Client: The target is a phosphopantetheine-binding protein from Actinomycetes: MEAYPVAGVSWERFAEVLEPYMSRLTGGISRQTELEAAGLDSLSLVELVVVIETEWDVELPLDALNWDTFATAGTLFDAVTGVVARAK

The starting antibody Fv is: VH: EVQLLESGPELVRLGASVKVSCKASGYSVTRSVFYWVKQSHGKSLEWIGYIIDFLDDTSYNQKFKGKATLTVDKSSSTAFMHLNSLTSEDSAVYYCARYVFVSSKTKILLYWGQGTSVTVSS VL: DIVMTQAAPSVPVTPGESVSISCRSSKSLLDSRGYNELYWFLQRPGQSPQLLIYRGSNRASGVPDRFSGSGSGTAFTLRISKVEAEDVGVYYCMQALQLPSTFGGGTKLDVK

A model of the two together, with the target as the first chain:
Amino acid sequence: MEAYPVAGVSWERFAEVLEPYMSRLTGGISRQTELEAAGLDSLSLVELVVVIETEWDVELPLDALNWDTFATAGTLFDAVTGVVARAK
Amino acid sequence: EVQLLESGPELVRLGASVKVSCKASGYSVTRSVFYWVKQSHGKSLEWIGYIIDFLDDTSYNQKFKGKATLTVDKSSSTAFMHLNSLTSEDSAVYYCARYVFVSSKTKILLYWGQGTSVTVSS
Amino acid sequence: DIVMTQAAPSVPVTPGESVSISCRSSKSLLDSRGYNELYWFLQRPGQSPQLLIYRGSNRASGVPDRFSGSGSGTAFTLRISKVEAEDVGVYYCMQALQLPSTFGGGTKLDVK
């Protein structure tokens, strides 16, 4: 797991943002963590989108707002870093 | 300012169907949740279900599964609720509501339509 | 389903007085994030419901500070200080912890 930020998004801060939504997770968040299984549901997904957009001052594109993007912490991290990189 | 405009009152026959519309203005539907609520005369409010447009996700109160179908037309920013096989117990005012999470913490905005009266006649 | 109970179907009040409206849930409404998923609405005569309080104690935008929410877990209170004539209507609590979201039976504020 990299300690360095990707496009100004550190994994550590990203994991902190996700942690309140991981109500069923036993252990730490990794890139392989399946978000829905870990406790994210559709309603909390909508809230998490807004939290992410606020945290990194970005707007996630419509084609990122789906369960493929939110499948794992890794897929979401990559999507967020990609959006943040393009916004700079 | 967000405004939700519901379709007008409906008088329908037993066994028929009705489709209630809820048009949002001023905002895209992409980051919001559309809820539908039933209020029978002199009674409390009941959640029917919700639809999350960008996930193509709907969830229903079990009581209304098979009775109500929720959809959204993205091009017109309009949510719809279809009620089938109407009985006298379906006579009520039906509200749409739009739940929007706002930046900076947990601020929540909730907007309600004006309600659509549905009267089922024998 | 989580049962929401508002024991008082109505509460009489004189303008200028304070009033409290109670709501109880059959299950704790505290979620894993530390939020009480409890909401208060006012429905004035002939109008749509209006959100007053979200997540136990937070006032919605545009709601006067004479409205406050308190409580946690299974017991919640809406307090209205210095009641005004425009506060007449039915007050509902609602839980959003579990689907389906459920409402209390309502408490009518009967302003004399």
């Amino acid at each position: 797991m990299e300690a360095y930020p990707v496009a100004g998004v550190s994994w550590e801060r990203f994991a902190e943002v996700l942690e309140p939504y991981m109500s069923r997770l036993t252990g730490g968040i990794s890139r392989q963590t399946e978000l829905e299984a870990a406790g994210l549901d559709s309603l909390s997904l909508v809230e998490l989108v807004v939290v992410i957009e606020t945290e990194w001052d970005v707007e996630l594109p419509l084609d990122a707002l789906n369960w493929d993007t939110f499948a794992t912490a890794g897929t979401l991290f990559d999507a967020v870093t990609g959006v943040v990189a393009r916004a700079k | 300012e967000v405004q939700l405009l519901e379709s007008g009152p409906e008088l329908v026959r037993l066994g028929a169907s009705v489709k209630v519309s809820c048009k949002a203005s001023g905002y895209s539907v992409t980051r919001s949740v559309f809820y539908w609520v039933k209020q029978s005369h002199g009674k409390s409010l009941e959640w029917i279900g919700y639809i999350i447009d960008f996930l193509d996700d709907t969830s229903y109160n079990q009581k209304f599964k098979g009775k109500a179908t929720l959809t959204v037309d993205k091009s017109s920013s309009t949510a719809f609720m279809h009620l089938n096989s109407l009985t006298s117990e379906d006579s009520a005012v039906y509200y749409c509501a739009r739940y929007v999470f706002v930046s900076s913490k947990t601020k929540i905005l909730l907007y309600w339509g004006q309600g659509t009266s549905v009267t089922v006649s024998s | 389903d989580i049962v929401m109970t508002q024991a008082a179907p109505s509460v009489p009040v004189t303008p200028g007085e304070s009033v409290s409206i109670s709501c109880r849930s059959s299950k704790s409404l505290l979620d894993s994030r530390g939020y009480n998923e409890l909401y208060w609405f006012l429905q004035r005569p002939g109008q749509s419901p209006q959100l007053l309080i979200y997540r136990g104690s937070n006032r919605a935008s545009g709601v006067p500070d004479r409205f406050s929410g308190s409580g946690s877990g299974t017991a919640f209170t809406l307090r209205i200080s210095k009641v005004e004539a425009e506060d007449v209507g039915v007050y509902y609590c609602m839980q959003a912890l579990q689907l389906p979201s459920t409402f209390g039976g309502g408490t009518k504020l009967d302003v004399k």

Where do they meet?

Consultant: At a largely helical target surface, where Leu43, Leu45, Val46 and Val50 form a hydrophobic patch bordered by Ser42, Glu47 and Glu53. All structures and binding effects here are computed, not measured. Numbering runs sequentially along each chain, with HC for heavy and LC for light. The starting Fv is our first reference.

Client: What does HC Y35R/F101S with LC R33S do?

Consultant: This mutant is expected to be a weaker binder. HC Phe101 in CDR-H3 covers target Val46, Glu47 and Val50, and LC Arg33 in CDR-L1 pairs with Glu47. The serines are probably too short to replace them, and HC Arg35 finds no partner.

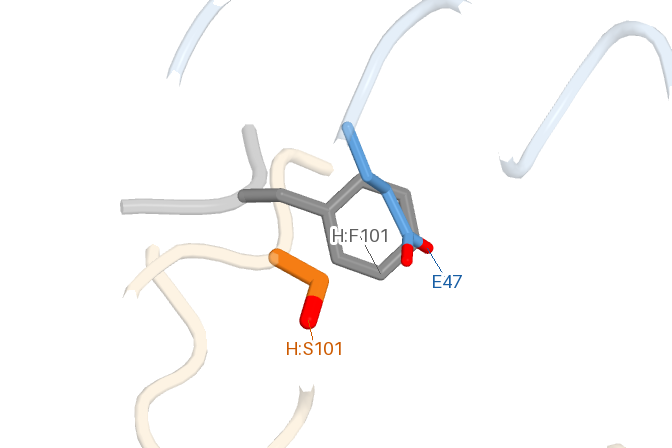
HC F101S near target Glu47, with the old side chain gray, the new one orange and target residues blue. These views use one predicted model apiece and draw its polar contacts as dashes; a bond that most other predictions lack is treated as absent in the text.

Client: And HC D57R/S104Y with LC Y35M?

Consultant: Weaker binding is expected. HC Arg57 in CDR-H2 keeps the hydrogen bond to target Ser42 and adds a Glu36 salt bridge and contact with Trp67. The other substitutions lose only faint contacts, so the interface doesn't explain the decline.

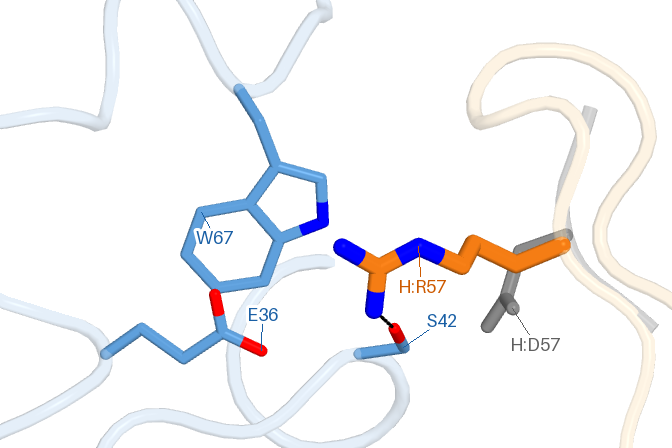
HC D57R with target Glu36, Ser42 and Trp67.

Client: What about HC D56E?

Consultant: Predicted binding is unchanged. Neither acid at this CDR-H2 position steadily touches the target.

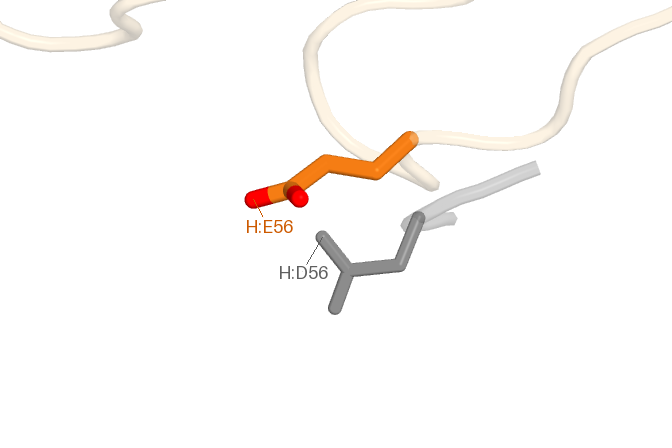
HC D56E, with no target residue close enough to show.

Client: LC S32T?

Consultant: It is expected to be a comparable binder. Both small hydroxyl side chains rest against target Ser23.

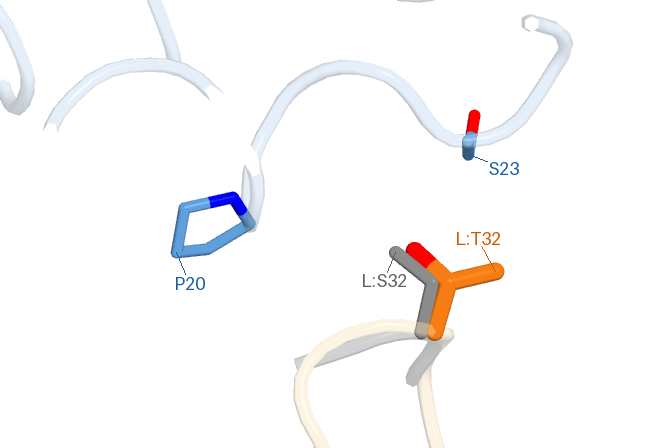
LC S32T with target Pro20 and Ser23.

Client: How does HC Y50N/V102E with LC R33Y fare?

Consultant: We expect a weaker binder. HC Asn50 loses the tyrosine's contact with target Leu43, and HC Glu102 puts a charge near hydrophobic Val50. LC Tyr33 keeps Pro20 and Tyr21 but cannot form the Glu47 salt bridge. Their effects can't be separated.

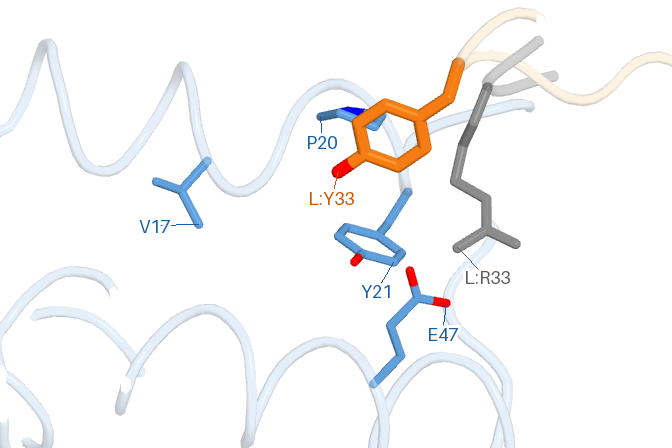
LC R33Y with target Val17, Pro20, Tyr21 and Glu47.

Client: And HC T106V?

Consultant: It is expected to be a stronger binder and becomes the reference. The CDR-H3 threonine only grazes target Glu47, whereas valine nestles against Glu47, Val50 and Val51. Trading a hydroxyl for a methyl probably suits those nonpolar neighbors.

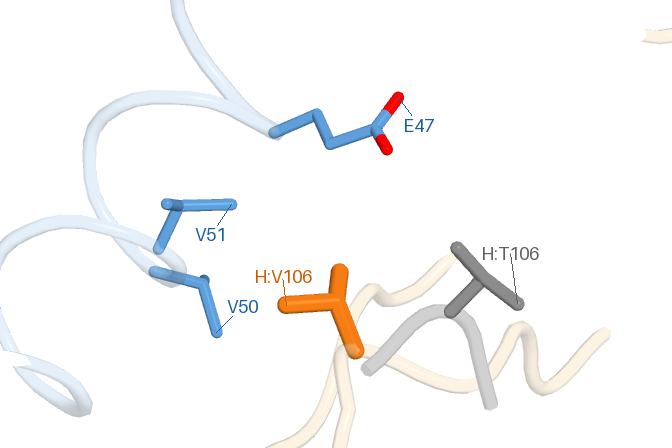
HC T106V with target Glu47, Val50 and Val51.

Client: What of HC T30A/Y35A/F54L?

Consultant: The prediction is a weaker binder. HC Phe54 in CDR-H2 spans target Leu45, Val46 and Leu65, while leucine holds only Leu65. The alanines loosen contact with Leu62 and Leu43, so reduced hydrophobic coverage is a plausible cause.

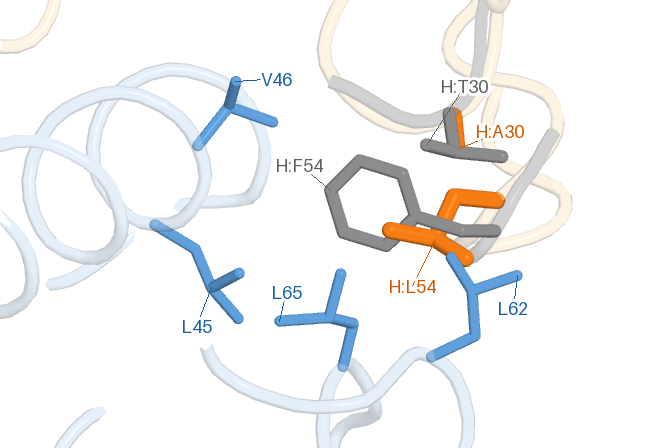
HC F54L and T30A with target Leu45, Val46, Leu62 and Leu65.

Client: HC D53L/D57E/Y99S?

Consultant: Stronger binding is expected, and this mutant becomes the reference. The longer HC Glu57 hydrogen-bonds to target Trp67 as well as Ser42. That may help, but HC Leu53 and Ser99 could act indirectly, despite lacking steady target contacts. Meanwhile, HC Val106 slips off Val50 and Val51.

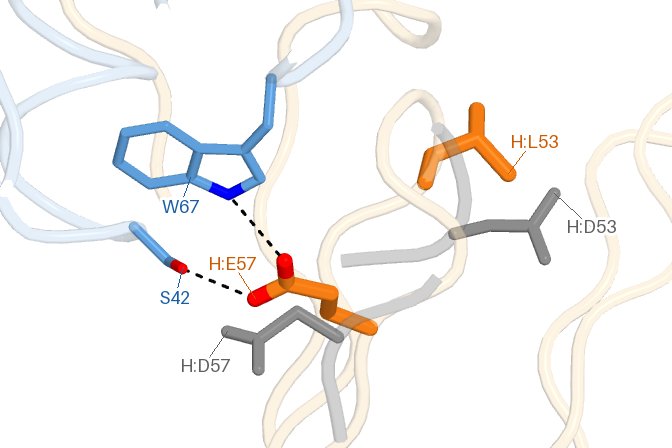
HC D57E and D53L with target Ser42 and Trp67.

Client: What happens with LC R33M?

Consultant: We expect an equivalent binder, so arginine stays. Methionine loses the salt bridge to target Glu47 but still lies against Pro20 and Tyr21, suggesting that the charge is dispensable here.

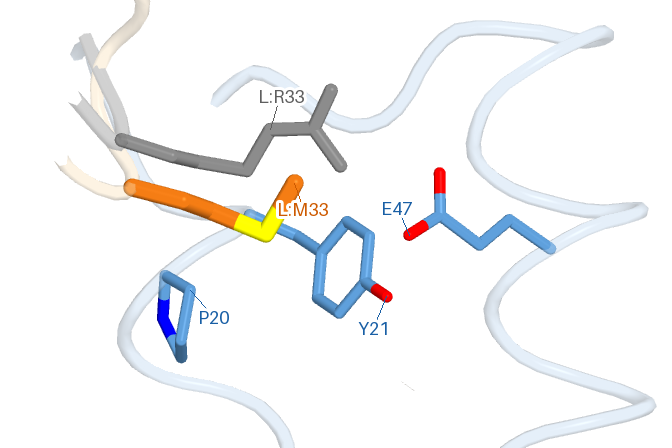
LC R33M with target Pro20, Tyr21 and Glu47.

Client: And HC R31L/Y50L/S104V?

Consultant: Expected binding stays level, and the reference stands. In CDR-H1, HC Arg31 pairs with target Glu53 and hydrogen-bonds to the Leu60 backbone. Leucine trades these for contact with Val49, perhaps an even exchange. HC Leu50 still meets Leu43, and HC Val104 makes no steady contact.

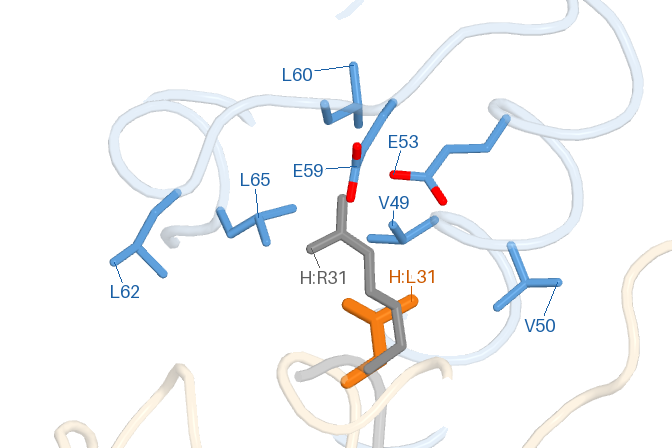
HC R31L with target Val49, Val50, Glu53, Leu60 and their neighbors.

Client: How about HC I52Q with LC R33F/Y35R?

Consultant: This is expected to be a much weaker binder. HC Ile52 in CDR-H2 sits against target Ser42, Leu43 and Val46. Glutamine gains a hydrogen bond to the Ser42 backbone but loses Leu43, and its amide may suit that greasy spot poorly. LC Phe33 drops a Glu47 salt bridge while LC Arg35 adds one.

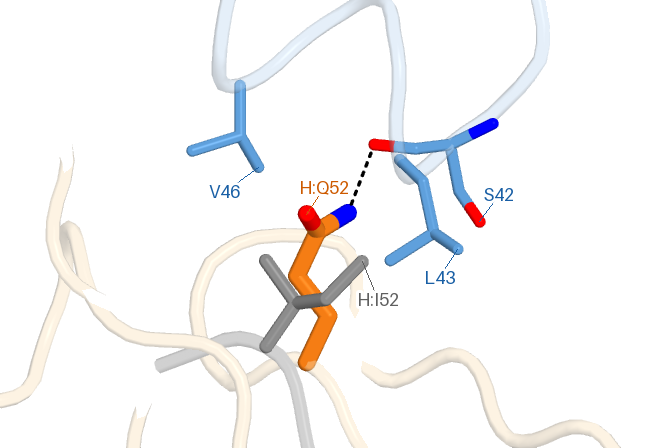
HC I52Q with target Ser42, Leu43 and Val46.

Client: HC F54L with LC R55H/L99Y?

Consultant: Expect a far weaker binder. HC Leu54 again gives up target Leu45 and Val46, and LC His55 in CDR-L2 loses the arginine's salt bridge to Glu47. LC Tyr99 forfeits a faint Leu43 contact. The losses may compound.

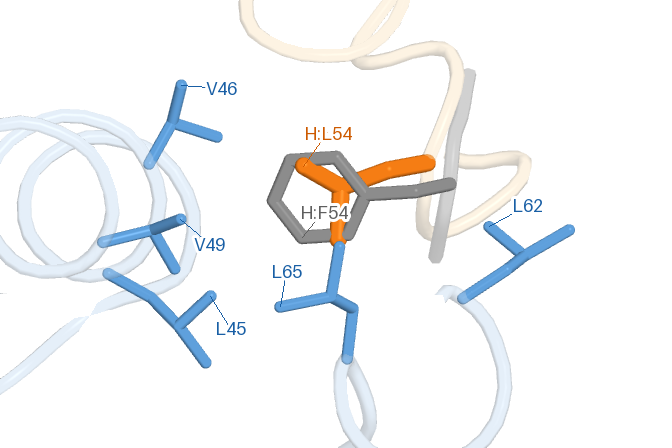
HC F54L with target Leu45, Val46, Val49, Leu62 and Leu65.

Client: What about HC F101H/V102W/V106W?

Consultant: It is predicted to bind about as well, and isn't carried forward. HC His101 keeps target Glu47 and Val50 but loses Val46, while the bulkier HC Trp106 reaches Val51, possibly compensating. HC Trp102, like the valine, only brushes Val50.

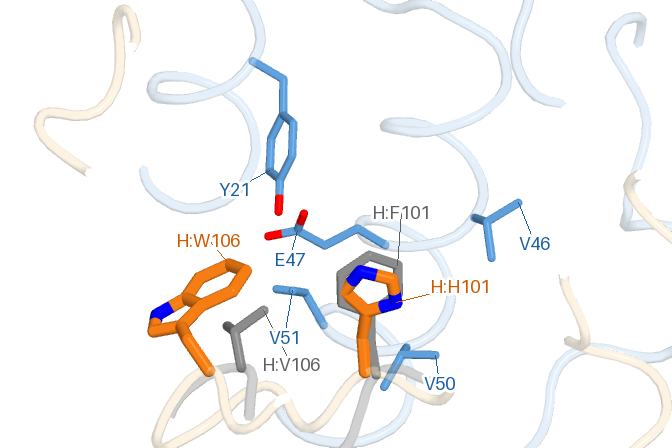
HC F101H and V106W with target Tyr21, Val46, Glu47, Val50 and Val51.

Client: And HC S28N/D56E/S104D?

Consultant: A stronger binder is expected, making this the reference. The contacts don't explain why: HC Asn28 just skims target Val50, and HC Glu56 and Asp104 have no steady partners. D56E alone was neutral in an earlier background.

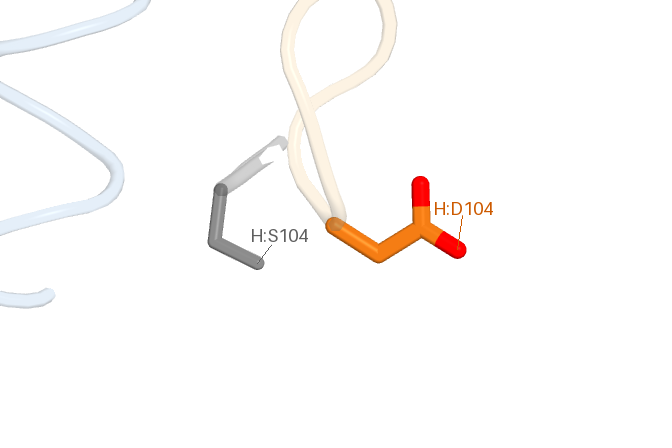
HC S104D, with no target residue near enough to draw.

Client: HC V33F/S103I with LC R55A?

Consultant: This mutant is expected to be a much weaker binder. HC Val33 in CDR-H1 touches target Leu43 and Val46, but phenylalanine, perhaps too bulky, keeps only Leu43. HC Ile103 loses light contacts with Val50 and Thr54, and LC Ala55 cannot pair with Glu47.

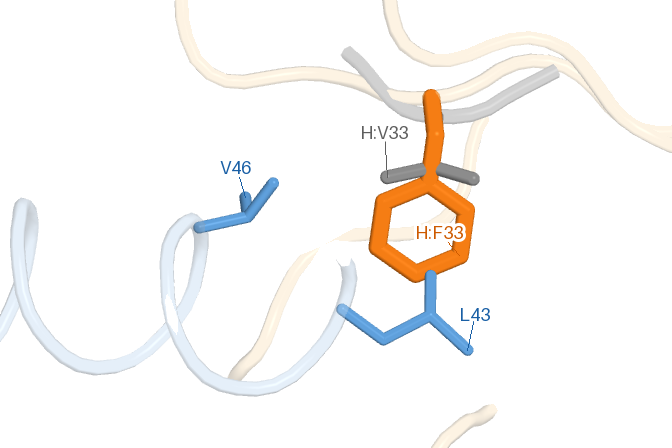
HC V33F with target Leu43 and Val46.

Client: Which design comes out best?

Consultant: The one carrying HC S28N/D53L/D56E/D57E/Y99S/S104D/T106V, expected to be a far stronger binder than the start: VH: EVQLLESGPELVRLGASVKVSCKASGYNVTRSVFYWVKQSHGKSLEWIGYIILFLEETSYNQKFKGKATLTVDKSSSTAFMHLNSLTSEDSAVYYCARSVFVSDKVKILLYWGQGTSVTVSS VL: DIVMTQAAPSVPVTPGESVSISCRSSKSLLDSRGYNELYWFLQRPGQSPQLLIYRGSNRASGVPDRFSGSGSGTAFTLRISKVEAEDVGVYYCMQALQLPSTFGGGTKLDVK

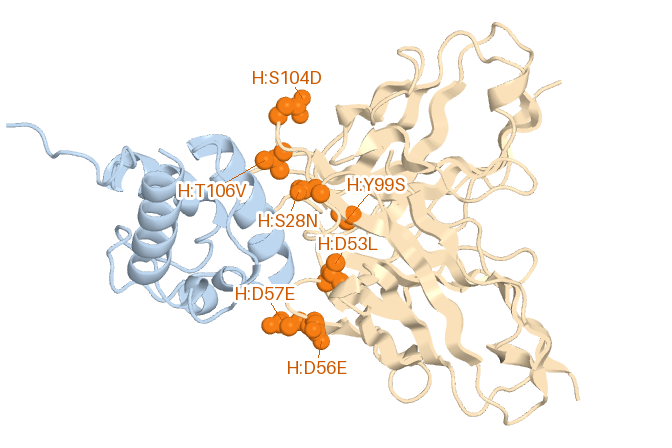
The final complex, target pale blue and binder pale orange, with substituted side chains as orange spheres.

Client: So what does this target want?

Consultant: The predictions favor hydrophobic cover over target Leu43, Leu45, Val46 and Val50: compact HC Val33 and Ile52, aromatic HC Phe54 and Phe101, and a sizable residue such as tyrosine or leucine at HC position 50. Valine over threonine at HC position 106 is the only gain traced to a single substitution.

At the rim, they favor HC Glu57 hydrogen-bonding to target Ser42 and Trp67, and LC Arg55 pairing with Glu47. The salt bridges from LC Arg33 and HC Arg31 appear replaceable by nonpolar contact.

They argue against shrinking the phenylalanines to leucine or serine, making HC Ile52 polar, enlarging HC Val33 or removing LC Arg55, though each of those changes came with other substitutions, so its own cost is uncertain.